# Mutations at the interface of a minibinder with adenine phosphoribosyltransferase

The binder covers a surface of actinomycete adenine phosphoribosyltransferase built mostly from loops and strands, where aromatic and aliphatic side chains lie among charged ones. All structures and binding outcomes described here are computer predictions rather than measurements.

Target sequence: MPDTPVADLVASLLLTVPDFPEPGILFRDLTPVLADGPALRAVVDDLVAAGGPVDAVAGVEARGFLLAAAAAYASGVGTLAVRKAGKLPGEVLRESYDLEYGQAAIELHPGQLPAGSRVLLLDDVLATGGTLEAAARLLERAGYEVAGIGVVLEIAGLGGRARLAGRDVHAIIAL

Starting binder, with 63 residues and three helices: MSEERIKELFEQFKANLKAKGNEGLSLQLNFVVFREFLYLNTDQDDFSYSELFIAGRFVKQLQ

Predicted structure:
Amino acid sequence: MPDTPVADLVASLLLTVPDFPEPGILFRDLTPVLADGPALRAVVDDLVAAGGPVDAVAGVEARGFLLAAAAAYASGVGTLAVRKAGKLPGEVLRESYDLEYGQAAIELHPGQLPAGSRVLLLDDVLATGGTLEAAARLLERAGYEVAGIGVVLEIAGLGGRARLAGRDVHAIIAL
Amino acid sequence: MSEERIKELFEQFKANLKAKGNEGLSLQLNFVVFREFLYLNTDQDDFSYSELFIAGRFVKQLQ
């Protein structure tokens, strides 16, 4: 994929730990990227630009909330929280989905925006894509249009992009 | 979280992989999905490097 200045910045700050926690595993940690103010701004600006005009930014628990709140603030719109099942009080809309090791579920509060509202969906990492696929379906069941999905890091080779086929998926860096 | 708790969750994870017919994942994928399993099945939102080290030792056993 072609590199961009923001992709280069993320790559320069991303902590990569080979053979951790075991030989043969390549561990990647975005903490230094998020802790660097200019990098965080560049990341958020890139995700917002890739998503285009939207009415809200949704984030997937937990680190996706940080990005979604920043992107929503930068865009002058609200944020929507997509959380593990059982975490939200009151009336919720729930989506169950299959994973390699069983099933999981996520939830959101319906009715926060008019039907047809455009929503950008963010998370920090695209790995297997299961949670992001489920979050996109959940937002659509809530009546929203998912304008796009944005992540900072795509882990190539785990099938996440393929699982999100048919969605507009933007990754700042793919490794 | 204690090593004992991580082990308990690992045994559940391993049984679940077997039940789903997913006993052949690469080391990298097993670690990624076990970390996700821990995340989804506990109140923790993130894990220390010590916890990840312990999780990795358990996941290695699937190789």

Each mutant is made from and compared with the baseline, the best design up to that point.

## D45G/L52R/G56N

With D45G/L52R/G56N present, the binder's hold is predicted to loosen greatly. In the baseline, binder Asp45 forms a salt bridge with target Lys87, binder Leu52 rests on target Phe20 and Phe27, and binder Gly56 grazes target Pro21 and Glu22. The mutant cannot be placed reliably, but losing an ion pair and putting a charge against aromatic rings are plausible costs.

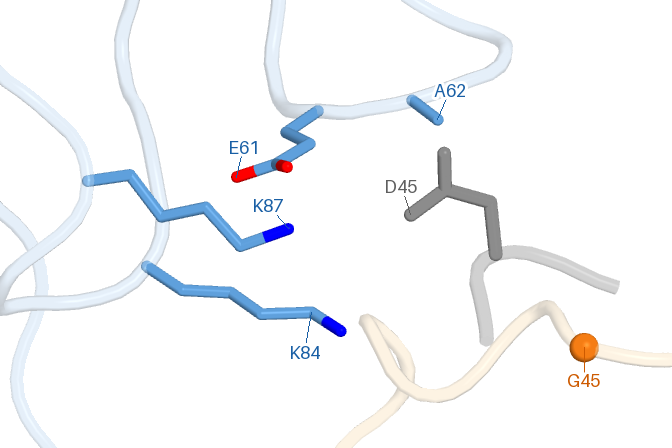
D45G is overlaid on the baseline pose near target Glu61, Ala62, Lys84 and Lys87, with the old side chain gray, the new residue orange and the target blue. These views use one predicted model apiece and draw its polar contacts as dashes; some don't hold up in repeat predictions, and the text doesn't count them.

## F13Y/F37L

For F13Y/F37L, the predicted effect on binding is neutral, and the baseline stands. Binder positions 13, in helix 1, and 37, in helix 2, lie against target Tyr101 before and after. That ring seems to accept either aromatic or aliphatic neighbors.

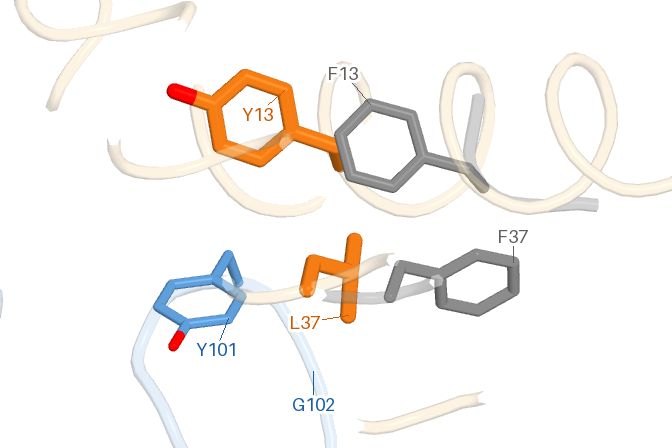
F13Y and F37L are shown with target Tyr101 and Gly102.

## L29V/E36R/L52K

The computed effect of L29V/E36R/L52K on binding is severely detrimental. Beforehand, binder Leu29 meets target Leu158, and binder Glu36, also in helix 2, hydrogen-bonds to target Tyr101 and Thr131. No dependable complex emerges for the mutant. The charge reversal at 36, the charge replacing Leu52 and the shorter side chain at 29 could each contribute.

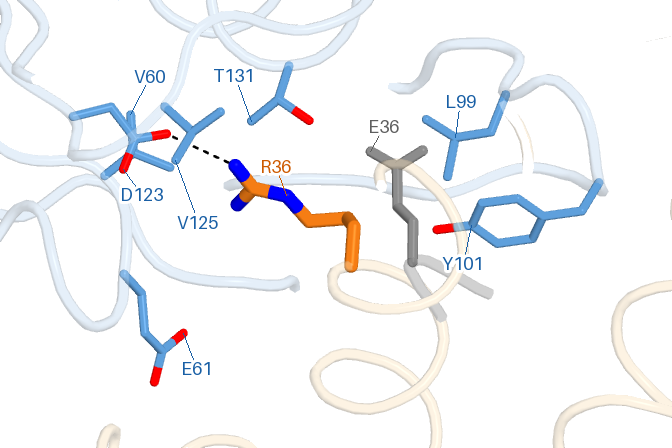
E36R is shown among target residues including Glu61, Leu99, Tyr101 and Thr131.

## Y39S

With Y39S present, the binder's hold is expected to stay about the same, so the baseline is unchanged. Binder Tyr39, in helix 2, leans on target Glu61 and Lys84 and hydrogen-bonds to the backbone of target Glu61 and Ala62. Serine keeps only the bond from its own backbone to Lys84, suggesting that the ring adds little overall.

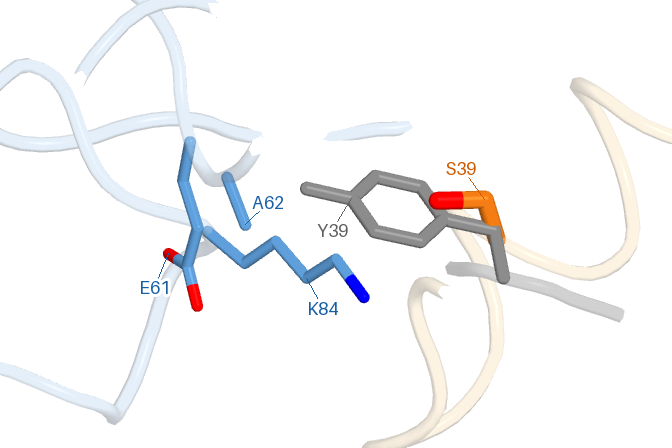
Y39S is shown with target Glu61, Ala62 and Lys84.

## N16G

For N16G, the predicted effect is favorable for binding, and this mutant becomes the baseline. Binder Asn16, in helix 1, touches target Tyr101 and hydrogen-bonds to its backbone, whereas glycine hardly reaches it. However, binder Lys20 now meets Tyr101, binder Val33 meets target Glu100, and binder Lys60 pairs with target Glu22. Removing the side chain may let the binder settle more closely around the Tyr101 loop.

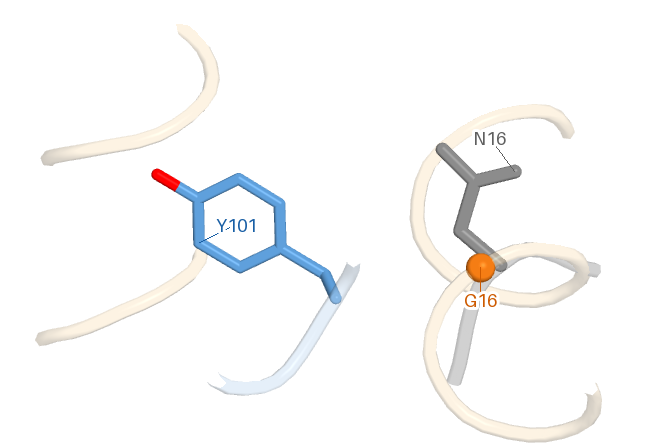
N16G is shown beside target Tyr101.

## V33L/Y39S

The modelled effect of V33L/Y39S on binding is favorable, and both mutations are carried forward. Binder Leu33, in helix 2, contacts target Glu100 and Tyr101 as valine does, while binder Ser39 retains the backbone bond to target Lys84. Since Y39S alone is neutral in the starting design, V33L is the likelier cause. Leucine reaches farther and suits a helix better than valine.

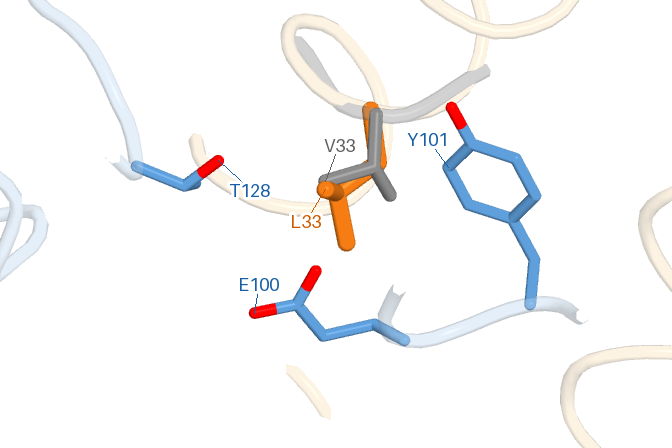
V33L is shown with target Glu100, Tyr101 and Thr128.

## G16F/Q28M

When G16F/Q28M is present, the predicted hold weakens sharply. Binder Phe16 brings a large ring against target Tyr101. In helix 2, binder Met28 touches target Ile25 but lacks glutamine's hydrogen bond to the backbone of target Leu26. Crowding, the missing bond or both may be responsible.

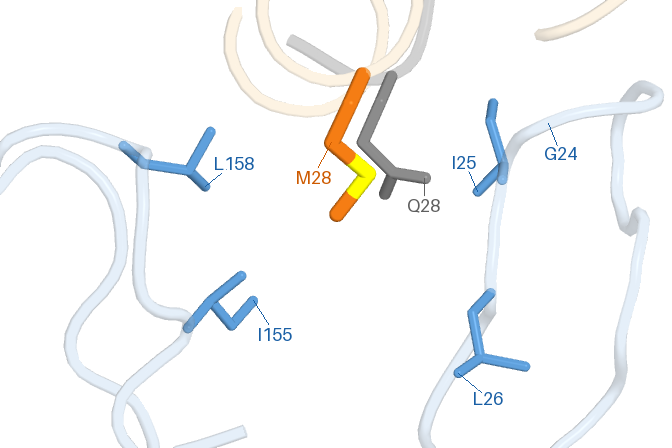
Q28M is shown near target residues including Gly24, Ile25 and Leu26.

## V32F/F37V/S39Q

For V32F/F37V/S39Q, the prediction is strongly unfavorable for binding. In the baseline, these helix 2 positions meet target Leu158, Tyr101 and Lys84, respectively. The mutant has no trustworthy bound structure, so any explanation is tentative: binder Phe32 may be too bulky, or Val37 too short to cover the target's tyrosine.

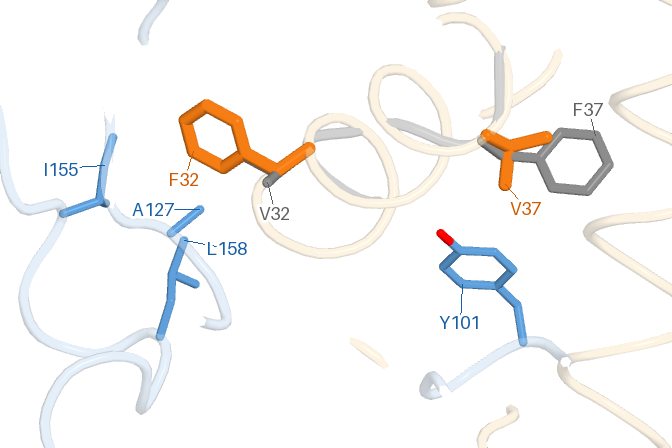
V32F and F37V are shown with target Tyr101, Ala127, Ile155 and Leu158.

## E36F

The effect of E36F on predicted binding is highly detrimental. Binder Glu36 lies against target Leu99 and Tyr101 and hydrogen-bonds to the latter, while phenylalanine keeps only the Leu99 contact. This single mutation suggests that the glutamate's fit and polar bond outweigh any repulsion from nearby target Glu100.

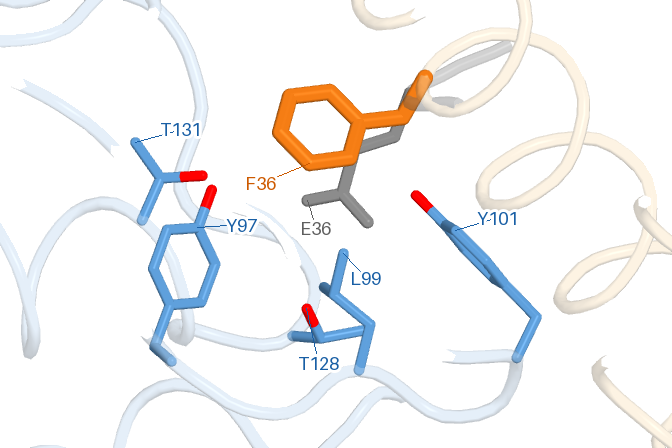
E36F is shown among target residues including Leu99, Tyr101 and Thr131.

## S26P/L33S/Q44E

With S26P/L33S/Q44E in place, the hold is expected to loosen. Binder loop positions 26 and 44 have little or no target contact in either form. Binder Ser33 still touches target Tyr101 but no longer target Glu100. Reduced nonpolar packing is a reasonable explanation, although the loop mutations may also matter.

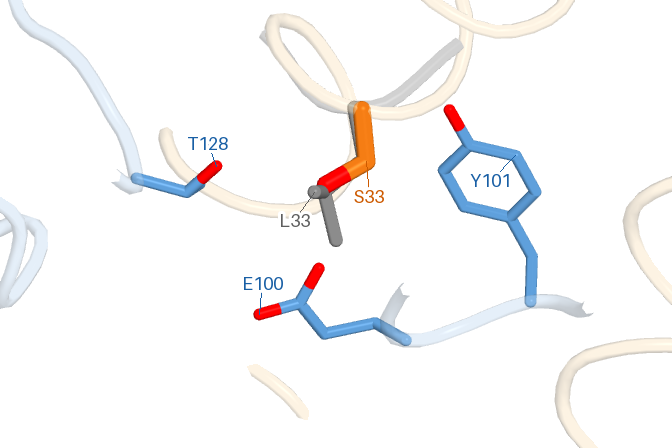
L33S is shown with target Glu100, Tyr101 and Thr128.

## R5E/V32I/A55I

For R5E/V32I/A55I, the computed effect is favorable for binding, and all three mutations enter the baseline. Binder positions 5 and 55, in helices 1 and 3, make no persistent target contact before or after. Binder Val32 rests on target Leu158, whereas Ile32 only brushes target Ala127, Ile155 and Leu158. Elsewhere, binder Phe31 gains contact with target Phe27, and binder Arg35 is no longer close to the like-charged target Arg63. The direct contacts do not explain the gain, which may be indirect.

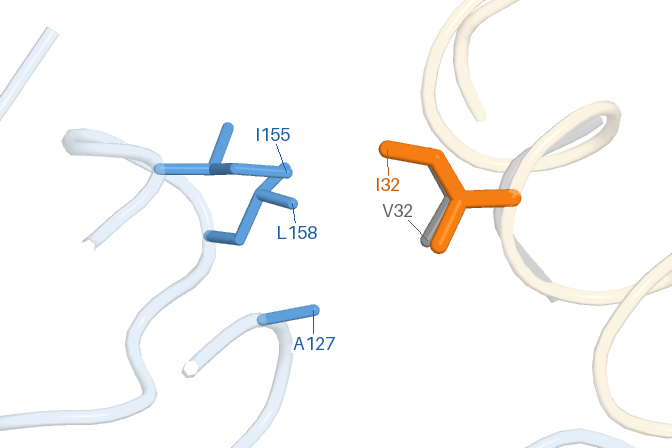
V32I is shown with target Ala127, Ile155 and Leu158.

## Q28L

The predicted effect of Q28L on binding is detrimental. Binder Gln28 touches target Leu26 and hydrogen-bonds to its backbone, but leucine finds no lasting contact. As with methionine, a nonpolar side chain appears unable to replace the amide at this strand.

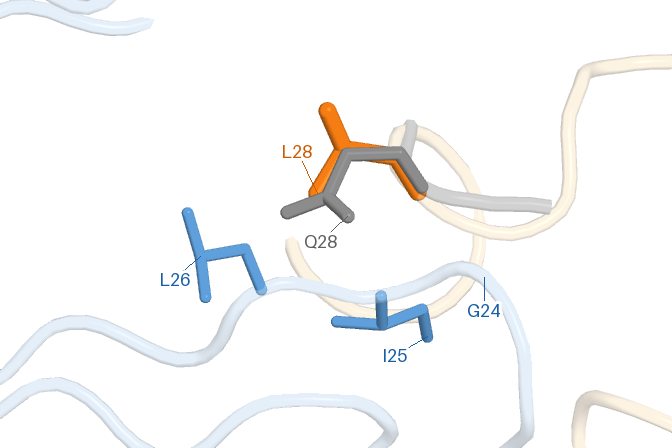
Q28L is shown with target Gly24, Ile25 and Leu26.

## G16Q/L52E

Once G16Q/L52E is introduced, the modelled hold loosens. Binder Gln16 puts a side chain back against target Tyr101. Binder Glu52, in helix 3, keeps leucine's contacts with target Phe20 and Phe27 and adds target Pro21, but a carboxylate probably pays to shed water on so nonpolar a patch. Either mutation could account for the decline.

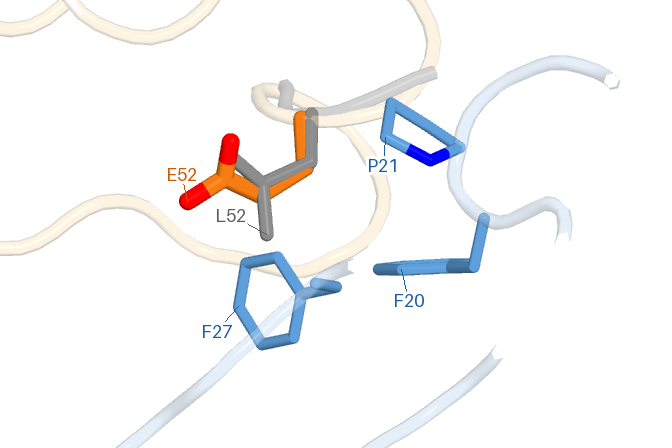
L52E is shown with target Phe20, Pro21 and Phe27.

## L52V/F53W

For L52V/F53W, the prediction is neutral for binding, and neither mutation is kept. Binder Val52 covers the same target residues as Glu52, without the charge, and binder Trp53 lies on target Phe20 and Pro21 just as Phe53 does. This patch seems tolerant of size when its partners remain hydrophobic.

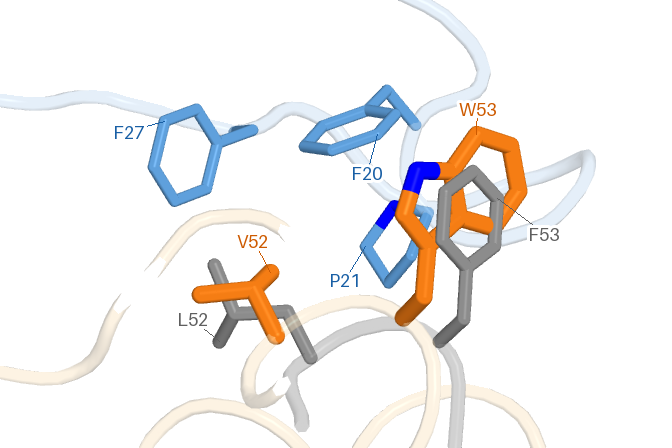
L52V and F53W are shown with target Phe20, Pro21 and Phe27.

## E36P

The computed effect of E36P on binding is severely detrimental. No reliable binding arrangement is found. Proline cannot reproduce the hydrogen bond from binder Glu36 to target Tyr101, and it probably distorts helix 2 as well.

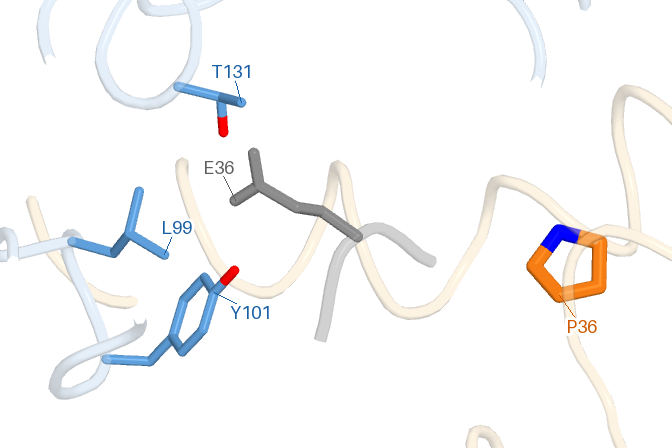
E36P is overlaid on the baseline pose beside target Leu99, Tyr101 and Thr131.

## E36M/G56L

With E36M/G56L present, the hold is predicted to weaken greatly. Binder Met36 touches target Tyr101 but loses both the hydrogen bond and the contact with target Leu99. Binder Leu56, in helix 3, reaches target Pro21, Glu22 and Ile25, while binder Phe31 parts from target Phe27. The result agrees with the other Glu36 replacements, though bulk at 56 may contribute.

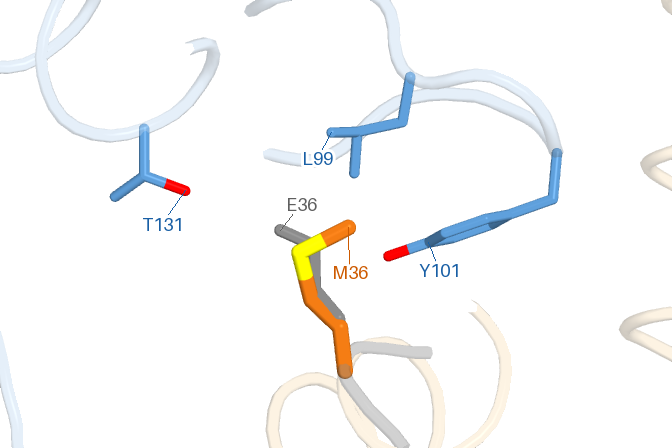
E36M is shown with target Leu99, Tyr101 and Thr131.

## K60Y

For K60Y, the expected effect on binding is neutral, and the baseline stands. Binder Lys60, in helix 3, hydrogen-bonds to the backbone of target Pro23, whereas tyrosine leans on target Glu22. One modest contact apparently substitutes for another.

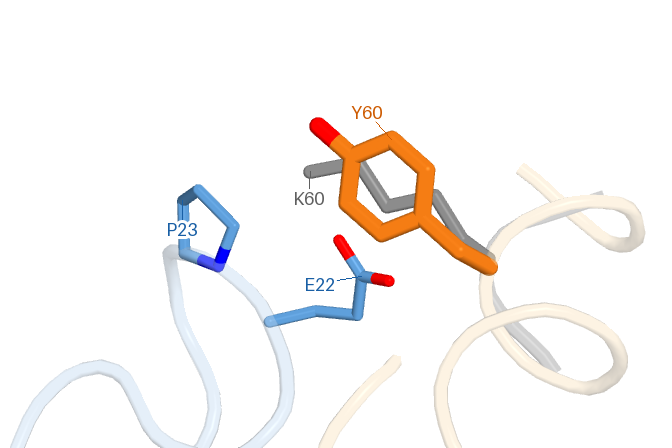
K60Y is shown with target Glu22 and Pro23.

## The resulting design and the target's preferences

The best design carries R5E/N16G/V32I/V33L/Y39S/A55I and ranks far above the start in predicted binding.

Its sequence is: MSEEEIKELFEQFKAGLKAKGNEGLSLQLNFILFREFLSLNTDQDDFSYSELFIIGRFVKQLQ

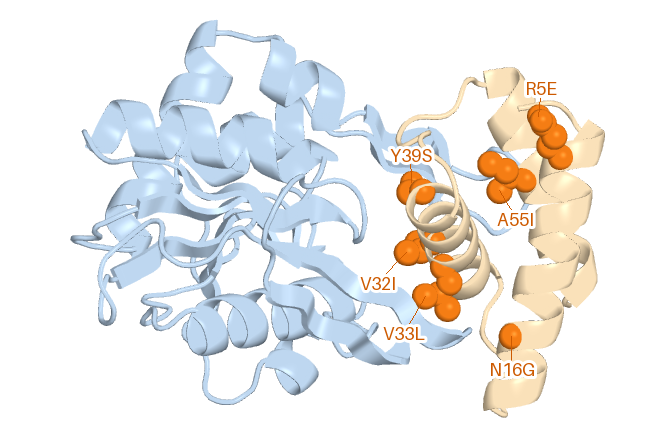
The final complex is shown with the target pale blue, the binder pale orange and the side chains that differ from the start as orange spheres.

The predictions favor a binder that surrounds target Tyr101 with hydrophobic side chains, here Phe13, Leu17, Leu33 and Phe37, and hydrogen-bonds to it through Glu36. That glutamate is the clearest preference, since every mutant lacking it fares far worse. Glycine is favored at binder position 16, and glutamine at 28, where it bonds to the backbone of target Leu26. Serine suffices at binder position 39.

The target's Phe20, Pro21 and Phe27 form another patch, covered by the binder's aromatic and aliphatic residues at 31, 49, 52 and 53. The predictions argue against replacing binder Glu36 or making position 28 nonpolar. Less certainly, because the evidence comes from combined mutations, they also disfavor large side chains at binder position 16, a small polar residue at 33 and either charge at 52.